# Mutational analysis of a minibinder against Alicyclobacillus PtsN

The target is PtsN, a putative PTS IIA-like nitrogen-regulatory protein from Alicyclobacillus.

Target sequence: MTILTRDHVCFLDESVATRTDVIRRMVELAFRLGHVDDVDVAVQAVEHREEEGTTGFGKGIAIPHGKSSAVREAALMFARLAKPVDWNSLDGVPVDTVFLILVPEGAHDEHLRLLSKLARKLMHDDFVSALREANAADQLVDTIRGALEE

Starting sequence of the 68-residue minibinder: MKEAIEYLERKGDEEALKVARKLKKYYDRMEEEDFSSDEGFELLDMFLTLGPRASPEGFEYVVNKYLN

The site on PtsN combines helical residues, including Arg49, Glu52 and several between His108 and Met123, with the strand residue His65 and loops carrying Phe57 and Leu90. The binder initially engages it through helix 3 and the following loop. All structures and outcomes here are computed rather than measured, and real binding may differ.

## K22L/F41M

The binder is modified through K22L/F41M, and its predicted affinity holds roughly steady. Binder position 22, in helix 2, makes no lasting contact as either residue. In helix 3, Phe41 rests against target Lys67, whereas Met41 also reaches His65, Gly66 and Val103. The pose shifts, bringing binder Arg53 against target Leu90. The added contacts bring no clear benefit, and the starting design remains the current lead.

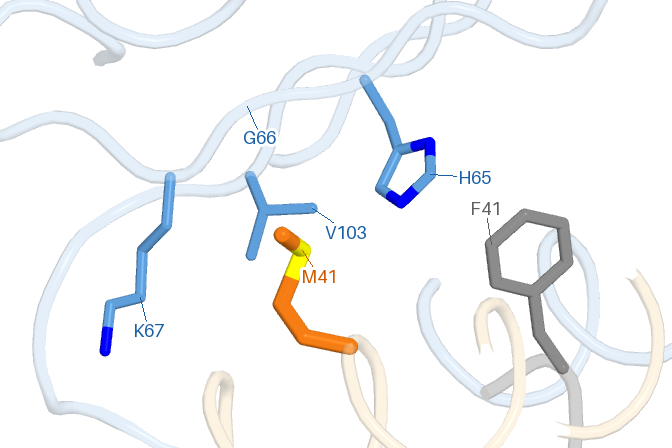
F41M, with the old binder superposed on the new pose, showing the old side chain in gray, the new in orange and target His65, Gly66, Lys67 and Val103 in blue. Here and below, any dashes link polar atoms that lie close in one sampled model; the text goes by what most predictions agree on, which may be fewer bonds.

## L48Q/L67F

The main point about L48Q/L67F is that it greatly weakens the predicted interaction. Binder Leu48, in helix 3, only grazes target Ala119, and Leu67, in helix 4, has no stable partner. The mutant cannot be placed reliably on the target, a loss these sparse contacts do not explain.

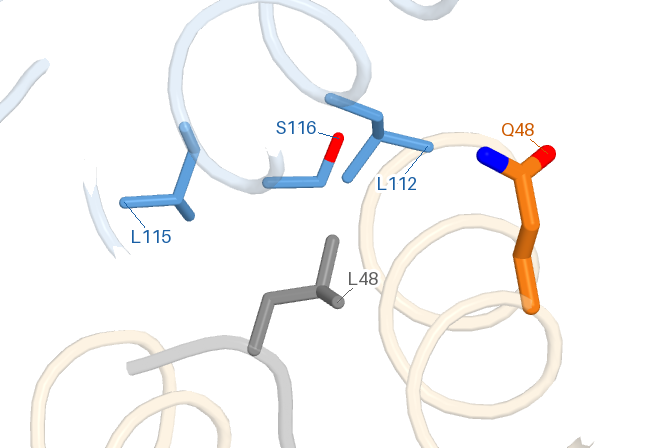
L48Q, overlaid on the earlier pose, with target Leu112, Leu115 and Ser116.

## T49D/E60M

With T49D/E60M in place, the binder is predicted to underperform the current lead. Its Thr49, in helix 3, hydrogen-bonds to target Arg49, while Glu60, in helix 4, has no steady contact. Aspartate might seem a good partner for arginine, but no dependable pose emerges, perhaps because a charge is costly to bury here.

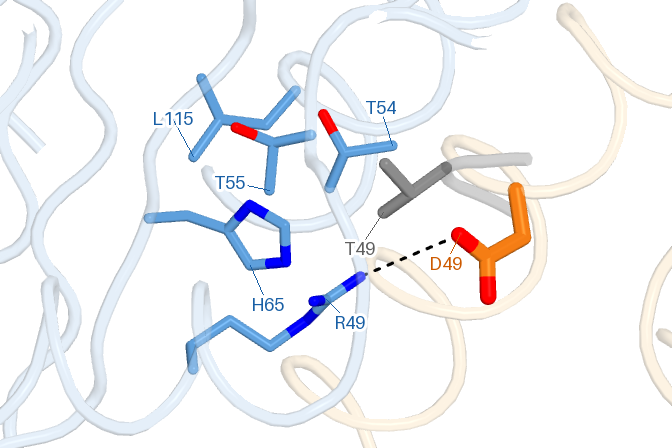
T49D with target Arg49, Thr54, Thr55, His65 and Leu115.

## F41E/E60L

The mutations F41E/E60L alter the binder, and its expected affinity falls sharply. Binder Phe41 lies against target Lys67, Glu60 is unengaged, and the mutant has no well-defined binding mode. Although glutamate could pair with lysine, position 41 may need a largely nonpolar side chain.

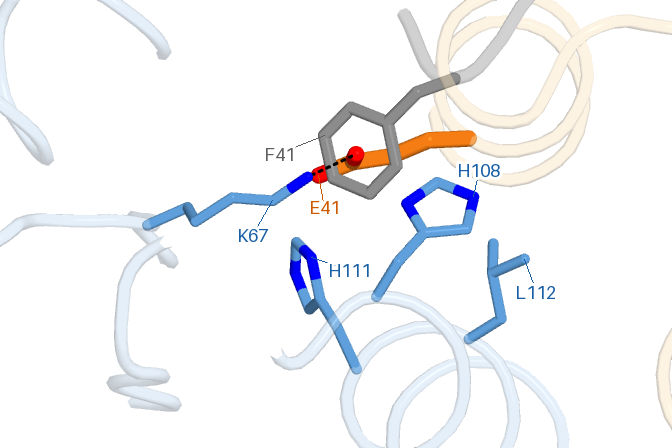
F41E with target Lys67, His108, His111 and Leu112.

## E15W/L48K

The effect of E15W/L48K is to weaken the modelled interaction severely. Binder Glu15, in helix 2, has no regular partner, and Leu48 just brushes target Ala119. Again a polar residue at position 48 accompanies an unresolved pose, suggesting that the leucine matters more than its light contact implies, though Trp15 may contribute.

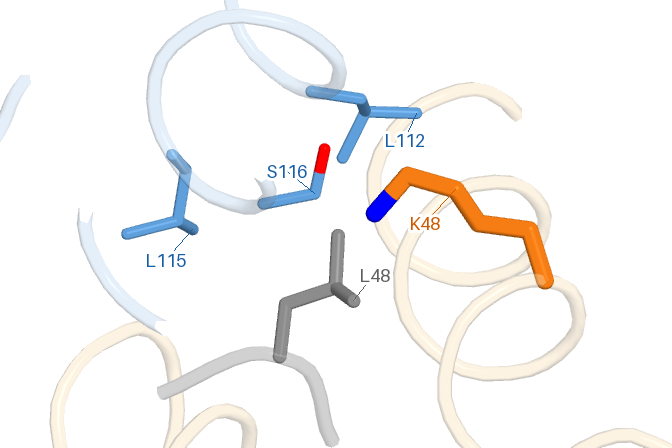
L48K, overlaid on the earlier pose, with target Leu112, Leu115 and Ser116.

## V19I/T49D

Carrying V19I/T49D, the binder falls short of the current lead in predicted binding. Its Val19, in helix 2, makes no sustained contact, Thr49 bonds to target Arg49, and the mutant's placement is uncertain. Two similar setbacks with different accompanying mutations point to Asp49 as the likely cause.

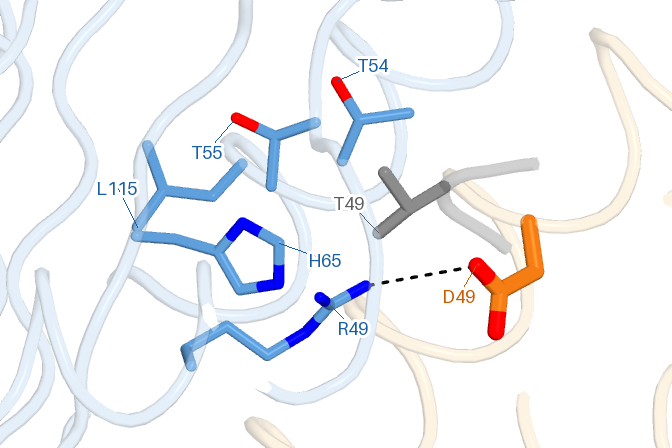
T49D amid target Arg49, Thr54, Thr55, His65 and Leu115.

## E15D/D45L

The binder is changed through E15D/D45L, and its computed affinity drops steeply. Its Glu15 is unengaged, but Asp45, in helix 3, forms a salt bridge with target Arg49 and a hydrogen bond with His65. Leucine can make neither, which probably explains why no reliable complex is found.

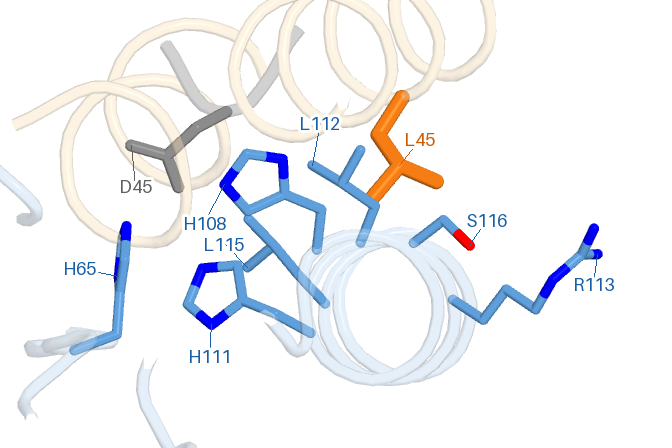
D45L, overlaid on the earlier pose, with target residues including His65, His108, His111 and Leu115.

## F41Y/G51V

What matters about F41Y/G51V is that it strengthens the predicted interaction. Binder Tyr41 keeps the phenylalanine's contact with target Lys67, adds His108, His111 and Leu112, and hydrogen-bonds to His111. The pose shifts, and binder Lys22 bonds to the backbone of target Glu52. A ring with a polar tip plausibly suits this histidine-rich patch. Position 51, ending helix 3, has no steady contact before or after, but valine could help indirectly. This mutant becomes the current lead.

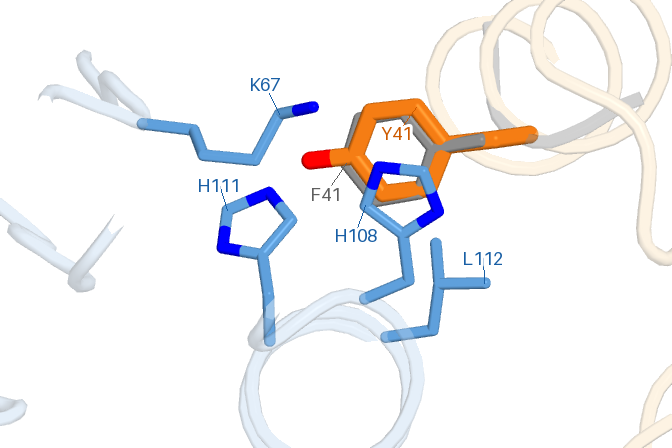
F41Y with target Lys67, His108, His111 and Leu112.

## L44R/L50R

With L44R/L50R in helix 3, the binder is predicted to trail the current lead by a wide margin. Its Leu44 sits against target Leu112, and Leu50 skims Thr54 and Leu90. The mutant finds no convincing pose, possibly because both arginines put charge beside target leucines.

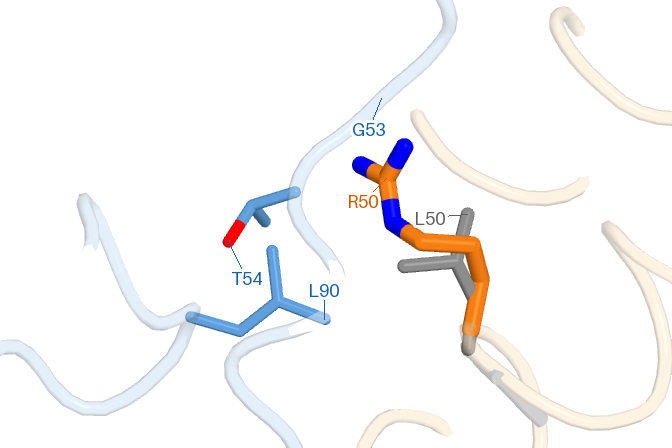
L50R with target Gly53, Thr54 and Leu90.

## R29H/L44F

The pair R29H/L44F modifies the binder, and its predicted affinity falls. In helix 2, His29 loses the arginine's salt bridge to target Glu52, while Phe44 still meets target Leu112. Binder Thr49 and Asn64 gain contacts with target Ile63 and Arg120, respectively, but binder Phe59 and Leu67 part from Ser116 and Leu112. Either the missing bridge or the bulkier ring could be responsible.

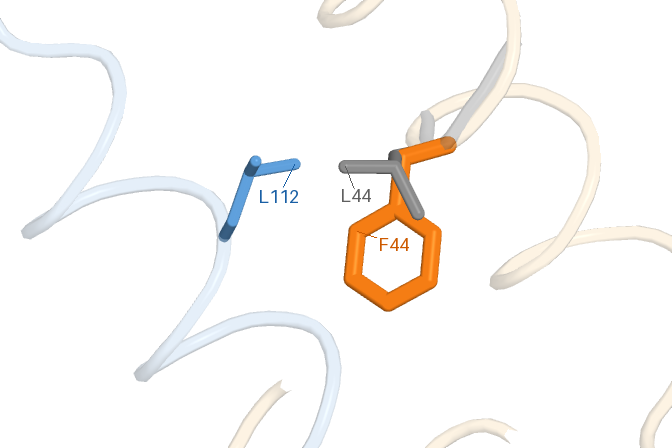
L44F with target Leu112.

## M46F/P52A

The main point about M46F/P52A is that it greatly weakens the computed interaction. Binder Met46, in helix 3, lies along target Arg49, Glu52 and Gly53, and the loop residue Pro52 rests on Phe57 and Met123. No trustworthy pose remains. A rigid ring may fit poorly where methionine can bend, and alanine may loosen the loop.

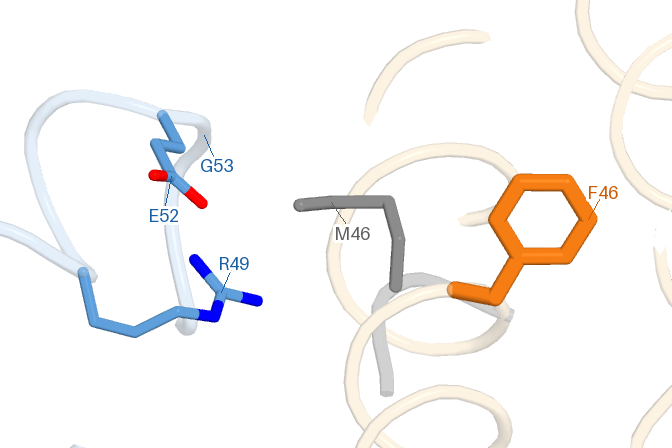
M46F with target Arg49, Glu52 and Gly53.

## L44M/P56S

With L44M/P56S in place, the binder is expected to perform far below the current lead. Its Leu44 contacts target Leu112, and Pro56, in helix 4, lightly touches Met123. The mutations look mild, yet the complex becomes ill-defined. Leucine's branched shape or proline's rigidity may matter, but the contacts do not settle which.

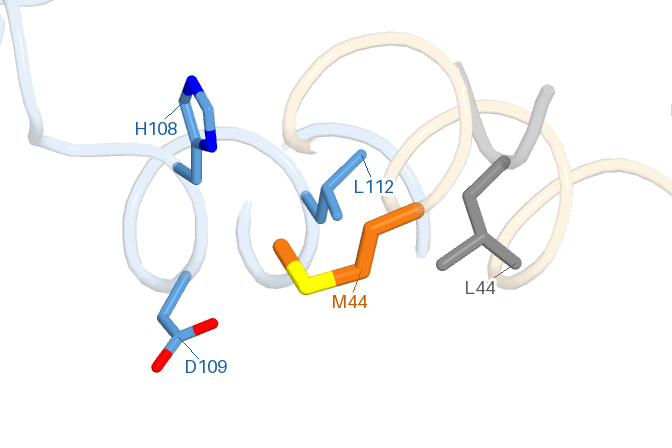
L44M, overlaid on the earlier pose, with target His108, Asp109 and Leu112.

## P52A/R53F

The binder's loop is modified through P52A/R53F, and modelled affinity falls sharply. In the current lead, Pro52 meets target Phe57 and Met123, and Arg53 lies against Asp91. Neither mutant containing Ala52 can be positioned with confidence, which implicates the loss of proline without isolating it.

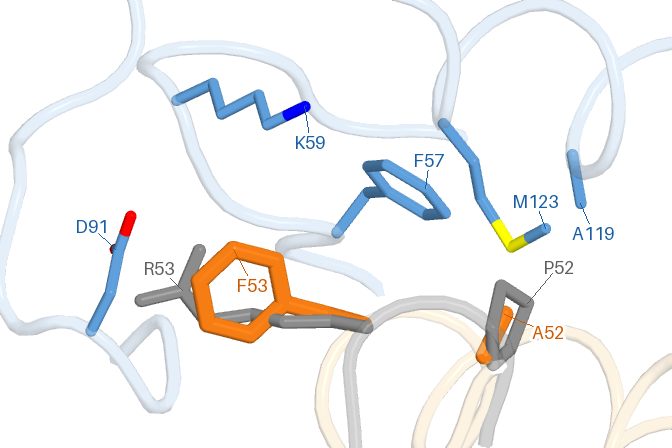
P52A/R53F with target Phe57, Lys59, Asp91, Ala119 and Met123.

## T49I/G58A

The effect of T49I/G58A is to strengthen the predicted interaction. Binder Thr49 bonds to target Arg49 and touches Leu115, whereas Ile49 nestles against Thr55, Ile63 and His65. Together with the aspartate mutants, this suggests a pocket that prefers nonpolar bulk. Position 58 has no steady contact either way, though alanine may stabilize helix 4.

Elsewhere, binder Leu50 settles on target Leu90, binder Arg53 moves from Asp91 to Phe57, and binder Glu42 approaches the like-charged target Glu52. Binder Tyr41 and Phe59 lose Lys67 and Ser116, respectively. Both mutations are carried forward.

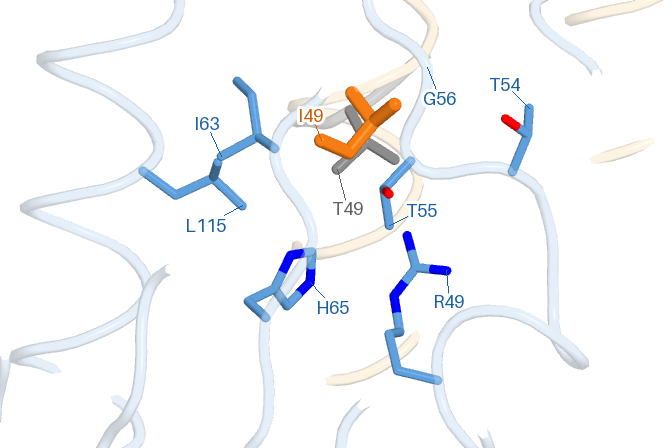
T49I with target residues including Arg49, Thr55, Ile63, His65 and Leu115.

## D28E/D38Q

Carrying D28E/D38Q, the binder roughly matches the current lead in predicted binding. Its position 28, in helix 2, stays unengaged, and Gln38, in helix 3, gives up only a glancing contact with target His108. Both positions appear peripheral, and the mutations are not kept.

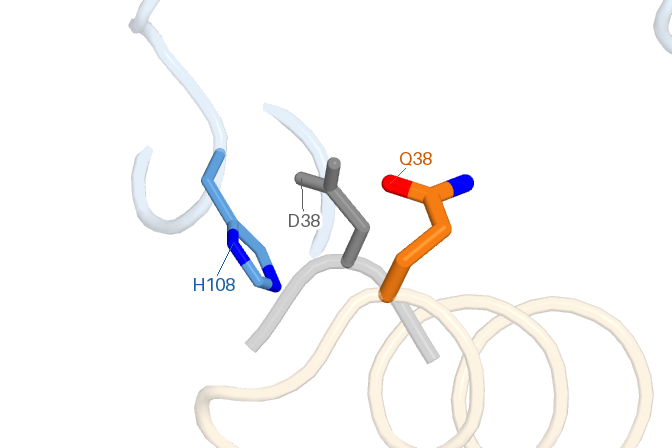
D38Q with target His108.

## E60G/L67A

The mutations E60G/L67A alter helix 4, and expected affinity drops steeply. Although unengaged in the starting design, binder Glu60 now forms a salt bridge with target Arg120, and Leu67 leans on Leu112. The mutant lacks a dependable pose, plausibly because the shortened residues cannot reach these partners and glycine destabilizes the helix.

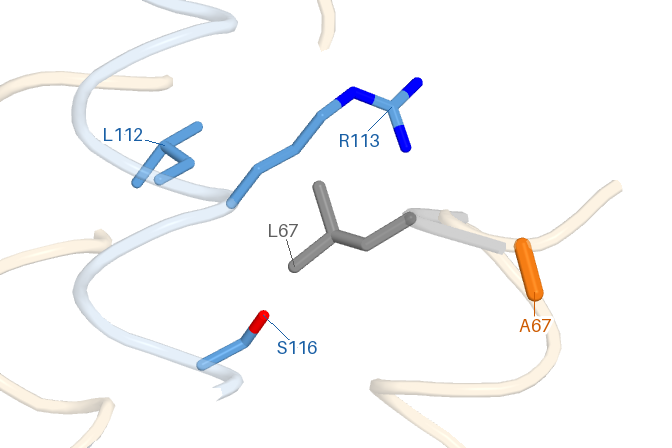
L67A, overlaid on the earlier pose, with target Leu112, Arg113 and Ser116.

## E15L/D28E

What matters about E15L/D28E is that it strengthens the modelled interaction. Unlike the glutamate, binder Leu15 packs against target Leu90, while position 28 still has no partner. Binder Ile49 gains target Leu115, and binder Arg53 trades contact with Gly58 for hydrogen bonds to the backbones of Leu122 and Met123, although Tyr41 loses its bond to target His111. The new leucine pairing is the likelier cause, since D28E also occurs in a neutral mutant. Both mutations join the current lead.

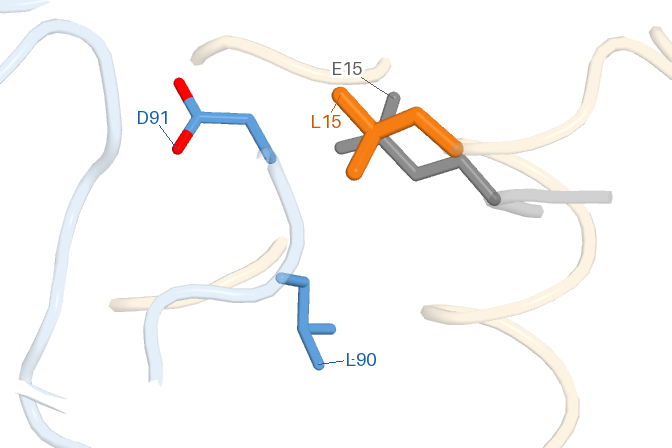
E15L with target Leu90 and Asp91.

## E42K/F59Y

With E42K/F59Y in place, the binder is predicted to underperform the current lead. In helix 3, Lys42 turns a like-charge approach to target Glu52 into a salt bridge. In helix 4, Tyr59 retains the phenylalanine's contacts with target Ala119, Arg120 and Met123 and adds a hydrogen bond to the Ser116 backbone. Binder Arg53 also regains target Gly58. These seemingly favorable contacts do not explain the decline.

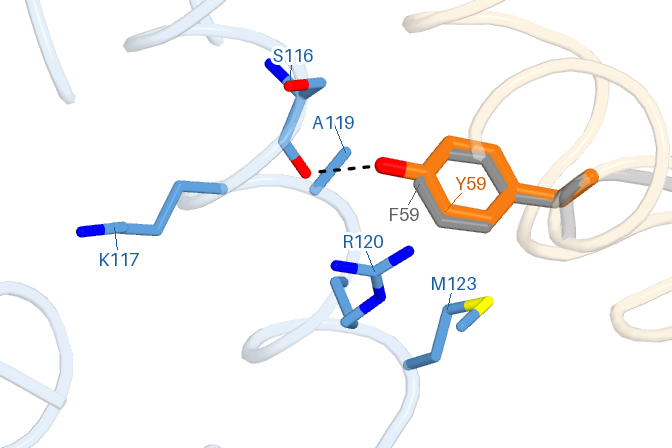
F59Y with target Ser116, Lys117, Ala119, Arg120 and Met123.

## The final design and what the target favors

The best design overall carries E15L/D28E/F41Y/T49I/G51V/G58A. Its interface is modelled with confidence, and it is predicted to bind far better than the starting design.

Final sequence: MKEAIEYLERKGDELALKVARKLKKYYERMEEEDFSSDEGYELLDMFLILVPRASPEAFEYVVNKYLN

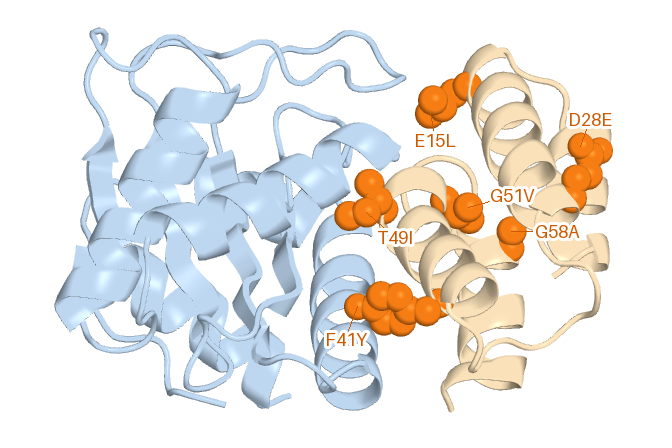
The whole final complex, with the target in pale blue, the binder in pale orange and side chains that differ from the start as orange spheres.

The predictions favor a largely nonpolar face on binder helix 3 around a polar anchor, Asp45, which pairs with target Arg49 and hydrogen-bonds to His65 and His111. They favor tyrosine at position 41 against target His108, His111 and Leu112, isoleucine at 49 against Thr55, Ile63, His65 and Leu115, and leucines at 44 and 48 along the target helix bearing Leu112 and Leu115. Binder Met46 covers target Gly53, and leucines at 15 and 50 meet target Leu90.

Beyond helix 3, the favored binder keeps Pro52 against target Phe57 and Met123, and Arg53 for backbone hydrogen bonds and a salt bridge to target Asp125. In helix 4 it keeps Pro56 and Phe59 against target Met123, Glu60 paired with Arg120, and Leu67 on Leu112.

Because the mutations come in pairs, individual preferences remain inferences. With that caveat, the predictions disfavor acidic residues at binder positions 41 and 49, polar residues at 48, arginine at 44 and 50, and removal of Asp45, the prolines or the side chains at 60 and 67. Even nonpolar substitutes for Leu44 fare poorly. Predicted gains accompany added nonpolar packing around the retained anchor, whereas an extra salt bridge or hydrogen bond is no assurance of improvement.